The target is an HD domain-containing protein from Bacillota.

Target sequence: MRNTNIIYELPFIQAHLEELDSLEATRIYCRHNLEHFLSVARICYTLCLEQKVNIPKDLIYTTALLHDLGRVEEIKHGTSHDHASVDLAIQALTYTDYTAEEQASILKAIGNHRGRDVATTDDTFVQLFKQADNLSRDCYNCRVRDLCKWSDERKNLHIKY

Starting minibinder sequence: MSAKDLLKEVFKQIKGMSLEEVLAFGSPENESVKNFVASLMKKGFTIEELKKLSKEAKAELKKPDDEESFNAFIMLRLAENQLEKIEAELAQ

Folding the sequences together gives this model.
């Protein structure tokens, strides 16, 4: 997990993690914190192993660590968190040894949110990452489950990962 | 000069490129992004103007409706990284 740890130790990444915790301190719904990011990473890696999809563990964890940090900018400035997370990721990736192809995979997974209907078979990682992000929500243990915008079909009402 | 003028230059530069090619364009081992930023400055954009207009241009790309819009967003960030390098070198 060499590249993930390089990114985790960057001062501006640490600052974003701390600020996000502070900004969400009173949030009653699912929070976006390191524990959530690592949950997404673990589930995504588990899905890859189950489906025999060969995606590097380091790349998965890097993507998960970076994918929602732009919520800091969204809360403070109204910027789209997808765009802000991509901005932050490009800056963080300059400290890593990921190839252009690996960086493209990471950025596609982070930035492929909402207005982009490219559910392509050519980008299995994006599909598995989105699935893992959904599965990381512990709706079966959520105190505000009945207030949540998710339909019951979308909610994780049983432990699966 | 405007965010729209900057976007015209960005779209011209990235025309026909894949995301992988755009990211390779920004590789620290070649001068492609450096040369692109230099060409913008020759057209009269200052460093401070480019930083401001780049933020405005990225806001106009609200969501990547296509690969080209996403690549334009990436190119703008790569140009900003190059501007930060220039500023850091001038501060030394």
């Amino acid at each position: 997990m060499r590249n993930t740890n390089i990114i985790y130790e960057l001062p501006f990444i640490q600052a974003h993690l701390e600020e996000l915790d502070s900004l969400e301190a009173t949030r009653i719904y699912c929070r976006h914190n390191l524990e959530h990011f690592l949950s997404v990473a673990r589930i995504c890696y588990t899905l890859c192993l189950e489906q025999k999809v060969n995606i590097p563990k380091d790349l998965i964890y890097t993507t998960a660590l970076l994918h929602d940090l732009g919520r800091v900018e969204e809360i403070k400035h109204g910027t789209s968190h997808d765009h802000a997370s991509v901005d932050l990721a490009i800056q963080a990736l300059t400290y890593t040894d990921y190839t252009a192809e690996e960086q493209a995979s990471i950025l596609k997974a982070i930035g492929n949110h909402r207005g982009r209907d490219v559910a392509t078979t050519d980008d299995t990682f994006v599909q598995l990452f989105k699935q893992a992000d959904n599965l990381s929500r512990d709706c079966y243990n959520c105190r505000v489950r009945d207030l949540c915008k998710w339909s019951d079909e979308r909610k994780n009402l049983h432990i699966k990962y | 000069m405007s965010a729209k003028d900057l976007l015209k230059e960005v779209f011209k530069q990235i025309k026909g490129m894949s995301l992988e090619e755009v990211l390779a364009f920004g590789s620290p081992e070649n001068e492609s992004v450096k040369n692109f930023v230099a060409s913008l400055m020759k057209k009269g954009f200052t460093i401070e103007e480019l930083k401001k207009l780049s933020k405005e241009a990225k806001a106009e790309l609200k969501k990547p409706d296509d690969e080209e819009s996403f690549n334009a967003f990436i190119m703008l960030r790569l140009a900003e990284n190059q501007l930060e390098k220039i500023e850091a070198e001038l501060a030394q």

All structures and outcomes described here are computed rather than measured, and real binding may differ.

The first candidate makes the replacements K58H and P64Q in the starting design, the current lead. Binder Lys58, on helix 4, forms a salt bridge with target Asp87, and loop residue Pro64 rests against target His83. With both in place, the target is predicted to be engaged less well. No reliable pose emerges, but histidine, shorter and mostly neutral, probably cannot keep the salt bridge.

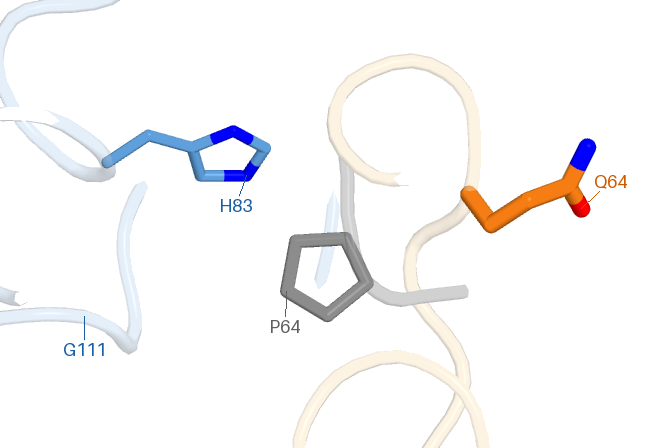
P64Q laid onto the earlier pose near target His83 and Gly111, with the old side chain gray, the new one orange and target residues blue. Only one of the repeated predictions is pictured each time, with dashes for its possible hydrogen bonds; the text follows the consensus of the predictions, so the two can differ.

F70Y and L78K alter binder helix 5, where Phe70 lies against target Val86 and Leu107 and Leu78 grazes target Ile90. The computed verdict is detrimental. The pose is uncertain, though both replacements bring polar groups toward a nonpolar surface.

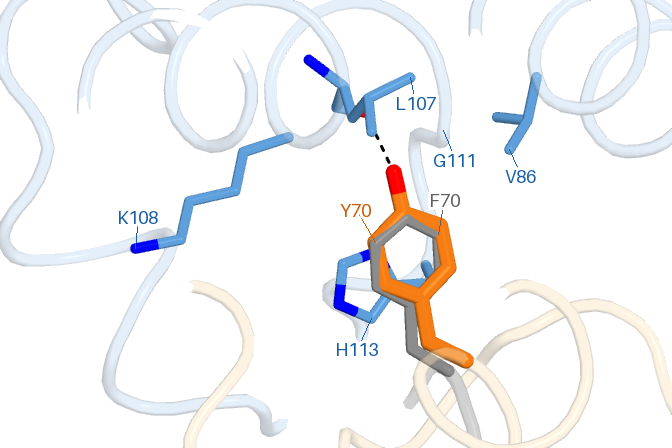
F70Y with target Val86, Leu107, Lys108 and Gly111.

L19Y is paired with K63R. Leu19, on binder helix 2, meets target Ala104 and Lys108, while Lys63 only brushes target His83. This pair would seem to leave predicted affinity far lower. The binder cannot be placed reliably; tyrosine may be too bulky for the leucine site.

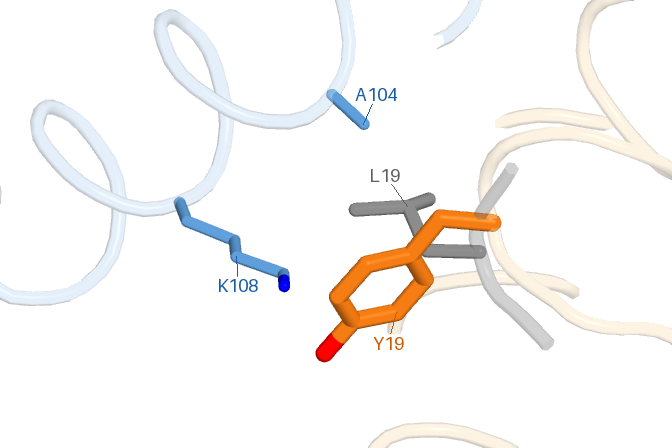
L19Y with target Ala104 and Lys108.

D65N and D66S neutralize two binder loop residues: Asp65 skims target Gly115 and Arg116, and Asp66 has no stable partner. As a result, modelled affinity is neither gained nor lost, and the starting design stays. Neither new residue holds a contact, suggesting that these charges matter little.

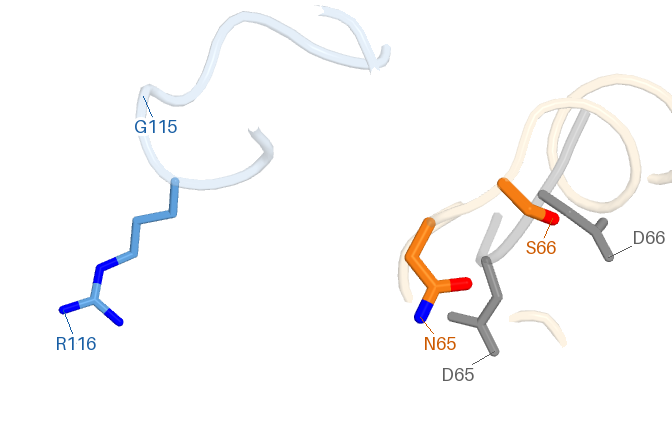
D65N and D66S with target Gly115 and Arg116.

F70L and N81E replace the binder ring on target Val86 and Leu107 and an asparagine at the edge of target Ile90 and Thr94. Interaction is expected to be strongly disfavoured. No dependable pose shows why, but leucine may cover too little of the hydrophobic patch.

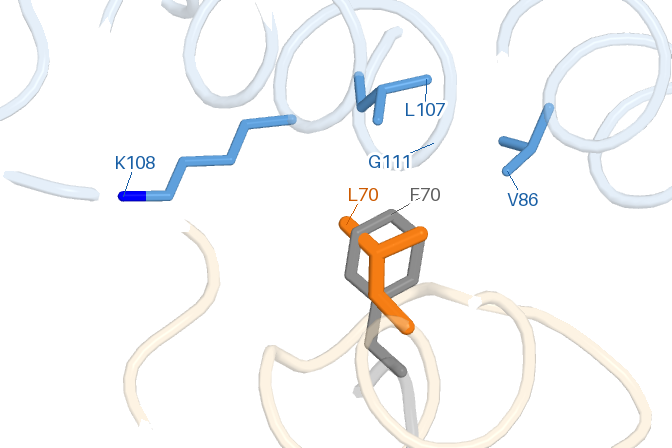
F70L with target Val86, Leu107, Lys108 and Gly111.

P64V and F73L change the binder proline beside target His83 and the helix 5 ring spanning target His83, Val86 and Asp87. With these in place, modelled engagement is far poorer than for the current lead. The arrangement is unresolved, and loss of the broad aromatic face is one possible cause.

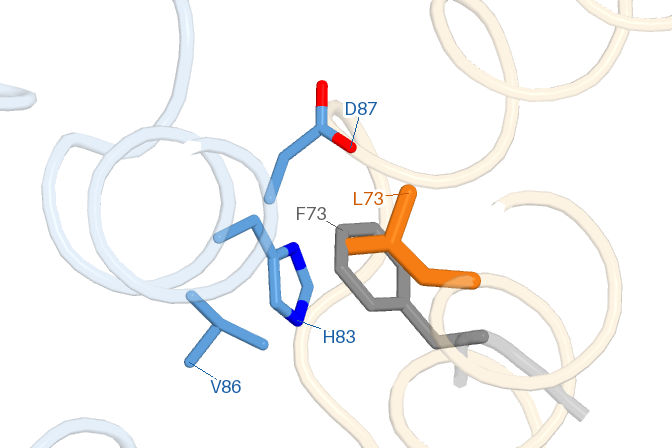
F73L with target His83, Val86 and Asp87.

L19W comes with R77H. Binder Leu19 sits on target Ala104 and Lys108, and Arg77, on helix 5, lies along target Asp87 and Ile90. The prediction judges this candidate highly detrimental and gives no trustworthy pose. Tryptophan may crowd its site, histidine may lack arginine's reach, or both.

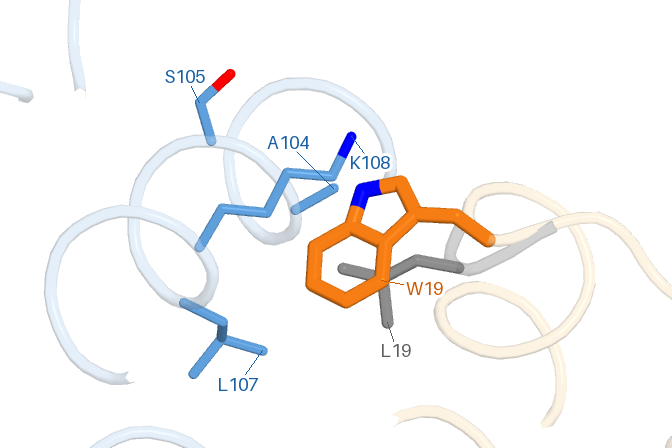
L19W laid onto the earlier pose, with target Ala104, Ser105, Leu107 and Lys108.

L23F and D66Y enlarge binder Leu23, which contacts target Gln103, Ala104 and Leu107 from helix 2, and the unengaged Asp66. Predicted affinity appears much lower. New contacts cannot be assigned, but a ring at position 23 plausibly holds the helices apart.

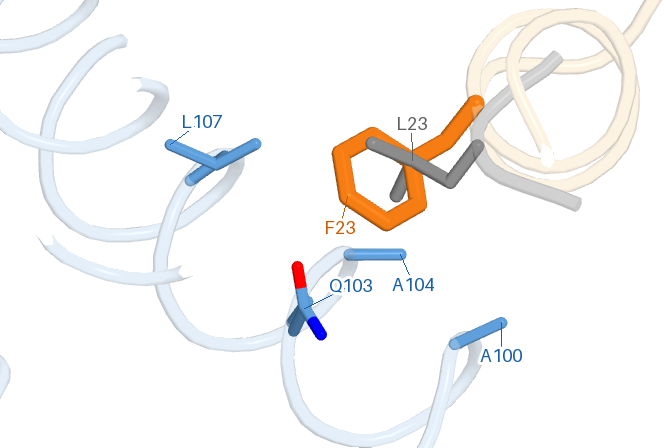
L23F with target Ala100, Gln103, Ala104 and Leu107.

L19K and D66G replace the binder leucine on target Ala104 and Lys108 and the same free loop aspartate. Much of the computed affinity is lost, and no pose is well defined. Lysine could be repelled by target Lys108, and glycine could loosen the loop.

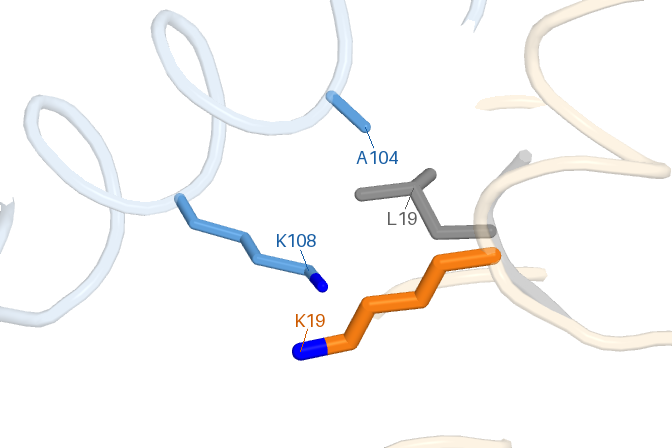
L19K laid onto the earlier pose, with target Ala104 and Lys108.

F70Y and F73V alter both binder rings, which together cover target His83, Val86, Asp87 and Leu107. Interaction is predicted to be disfavoured. Tyr70 meets target His83, Val86, Gly111 and Arg114 and hydrogen-bonds to the target backbone at Leu107 and Gly111, but Val73 reaches only His83. The new bonds apparently do not repay the lost packing.

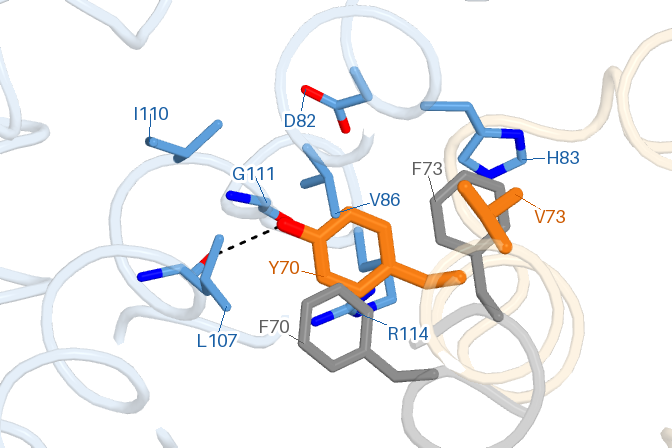
F70Y and F73V with target His83, Val86, Leu107, Gly111 and Arg114.

K58R and N81S change the binder lysine paired with target Asp87 and the asparagine bordering target Ile90 and Thr94. In the model, the target is engaged about as well as by the current lead, which remains the starting design. Arg58 keeps the salt bridge and Ser81 makes no lasting contact, so either cation seems adequate at position 58.

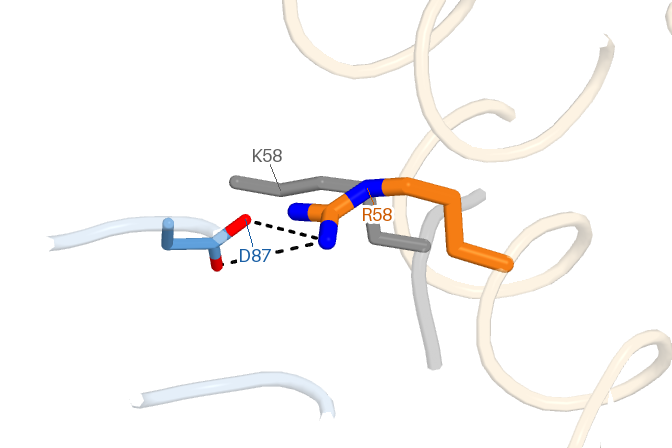
K58R with target Asp87.

K62Q is combined with R77H. Binder Lys62, on helix 4, makes a backbone hydrogen bond to target His83, and Arg77 covers target Asp87 and Ile90. The computed verdict is strongly detrimental, with no reliable pose. A second large decline with R77H casts suspicion on it, although neither candidate isolates it.

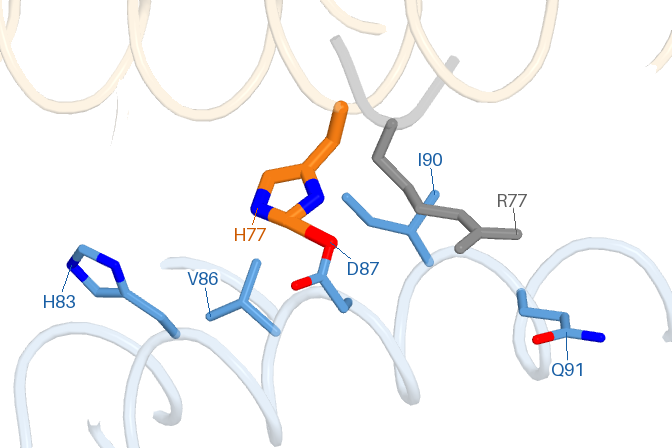
R77H with target His83, Asp87, Ile90 and Gln91.

L23V and K62S shorten the binder leucine on target Gln103, Ala104 and Leu107 and the lysine whose backbone bonds to target His83. They would seem to leave predicted affinity far higher, and this candidate becomes the current lead. Val23 meets target Ala100, Gln103 and Ala104, while Ser62 only grazes His83. A smaller side chain may let helix 2 settle against the target alanines, though the two contributions cannot be separated.

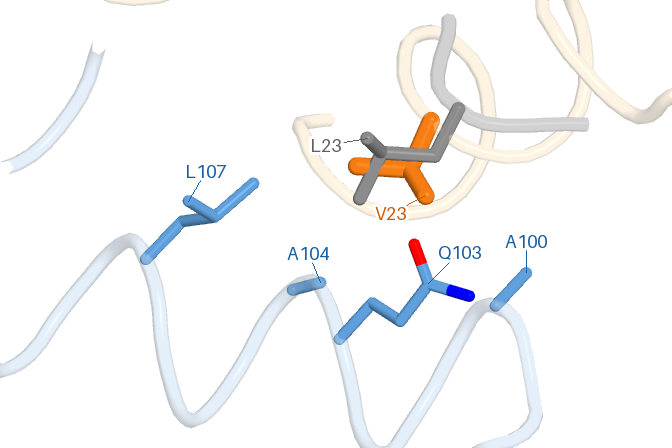
L23V with target Ala100, Gln103, Ala104 and Leu107.

L61S and F73L replace binder Leu61, in light contact with target His83 from helix 4, and the ring across target His83, Val86 and Asp87. As a result, modelled affinity is lost. Ser61 holds no contact and Leu73 retains only target His83, again suggesting that position 73 needs the ring's breadth.

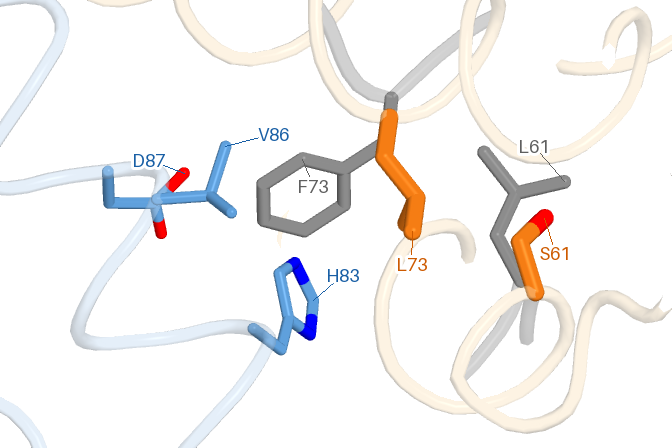
F73L and L61S with target His83, Val86 and Asp87.

E20V is paired with I74V. In the current lead, Glu20 on helix 2 lies against target Ala100 and the like-charged Glu101, and Ile74 on helix 5 touches target Ile90 and Leu107. Interaction is expected to be favoured, and both replacements are carried forward. Val20 contacts target Ala100, Glu101 and Ala104, and Val74 keeps Ile90. Relief of charge repulsion is a plausible reason, but I74V may also contribute.

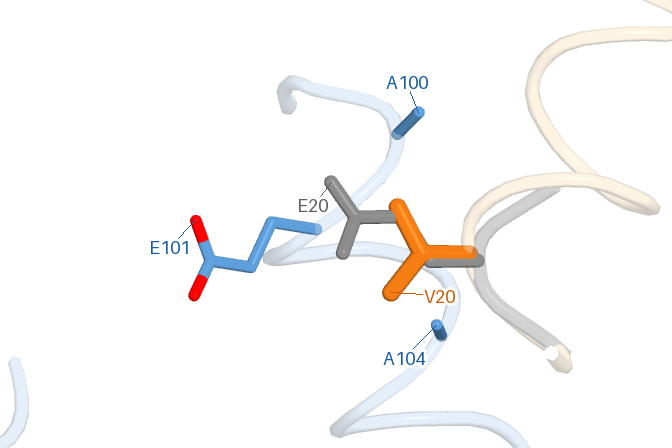
E20V with target Ala100, Glu101 and Ala104.

L19M and R77K alter binder Leu19, on target Ala104 and Lys108, and Arg77, now along target Asp87, Ile90 and Gln91. With these in place, predicted engagement is poorer than for the current lead. Met19 keeps the same partners, while Lys77 forms a salt bridge with target Asp87 and retains Ile90 but loses Gln91. The shape of leucine or arginine may matter beyond hydrophobicity or charge.

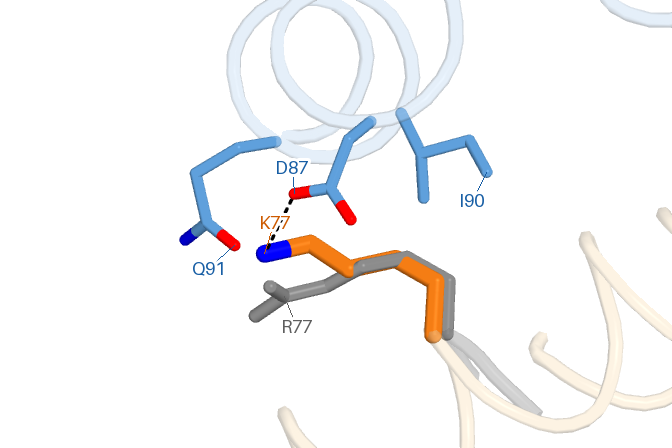
R77K with target Asp87, Ile90 and Gln91.

V33M and P64Y change binder Val33, a helix 3 residue without a stable target contact, and the loop proline on target His83. The computed verdict is beneficial, and both are kept. Neither new residue steadily touches the target, so direct contacts do not explain the gain. Elsewhere, binder Arg77 gains a hydrogen bond to the backbone of target Asp87 and binder Leu78 settles on target Ile90, perhaps through a small shift of helix 5.

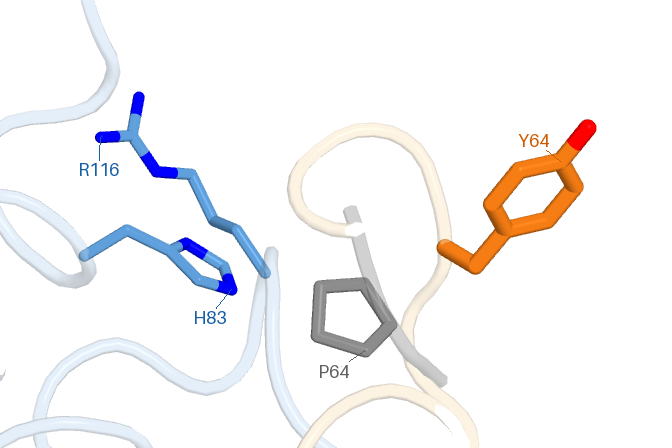
P64Y with target His83 and Arg116.

This last candidate is the best overall and is predicted to bind far better than the start, in a confidently modelled pose. It carries E20V, L23V, V33M, K62S, P64Y and I74V.

Final sequence: MSAKDLLKEVFKQIKGMSLVEVVAFGSPENESMKNFVASLMKKGFTIEELKKLSKEAKAELSKYDDEESFNAFVMLRLAENQLEKIEAELAQ

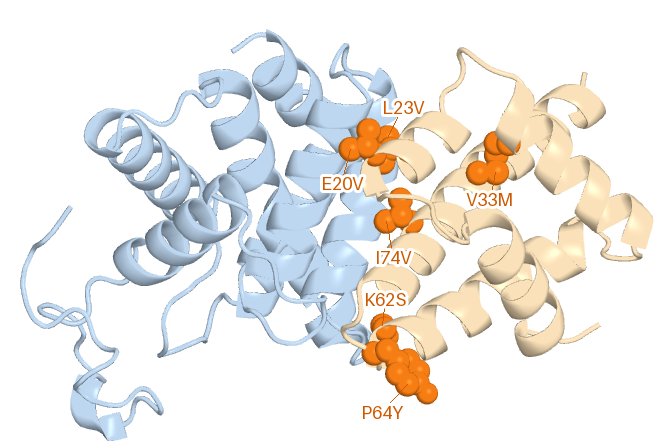
The final complex, with the target pale blue, the binder pale orange and side chains that differ from the start as orange spheres.

The predictions favour a binder that covers this target mainly with two helices. On binder helix 2, they prefer leucine at 19, against target Ala104 and Lys108, and small nonpolar residues such as valine at 20 and 23, over target Ala100 and Ala104. On helix 5, they prefer phenylalanine at 70 and 73, across target His83, Val86 and Leu107, with aliphatic residues at 74 and 78 on target Ile90. Target Asp87 is best met by arginine at binder position 77 and either lysine or arginine at 58. Binder positions 62 and 64 to 66 appear to accept some variation.

Because replacements came in pairs, each preference is an inference. With that caveat, the predictions argue against aromatic or positively charged residues at binder position 19, a ring at 23, an acid facing target Glu101, smaller side chains at 70 or 73, tyrosine at 70, and histidine in place of the cations around target Asp87.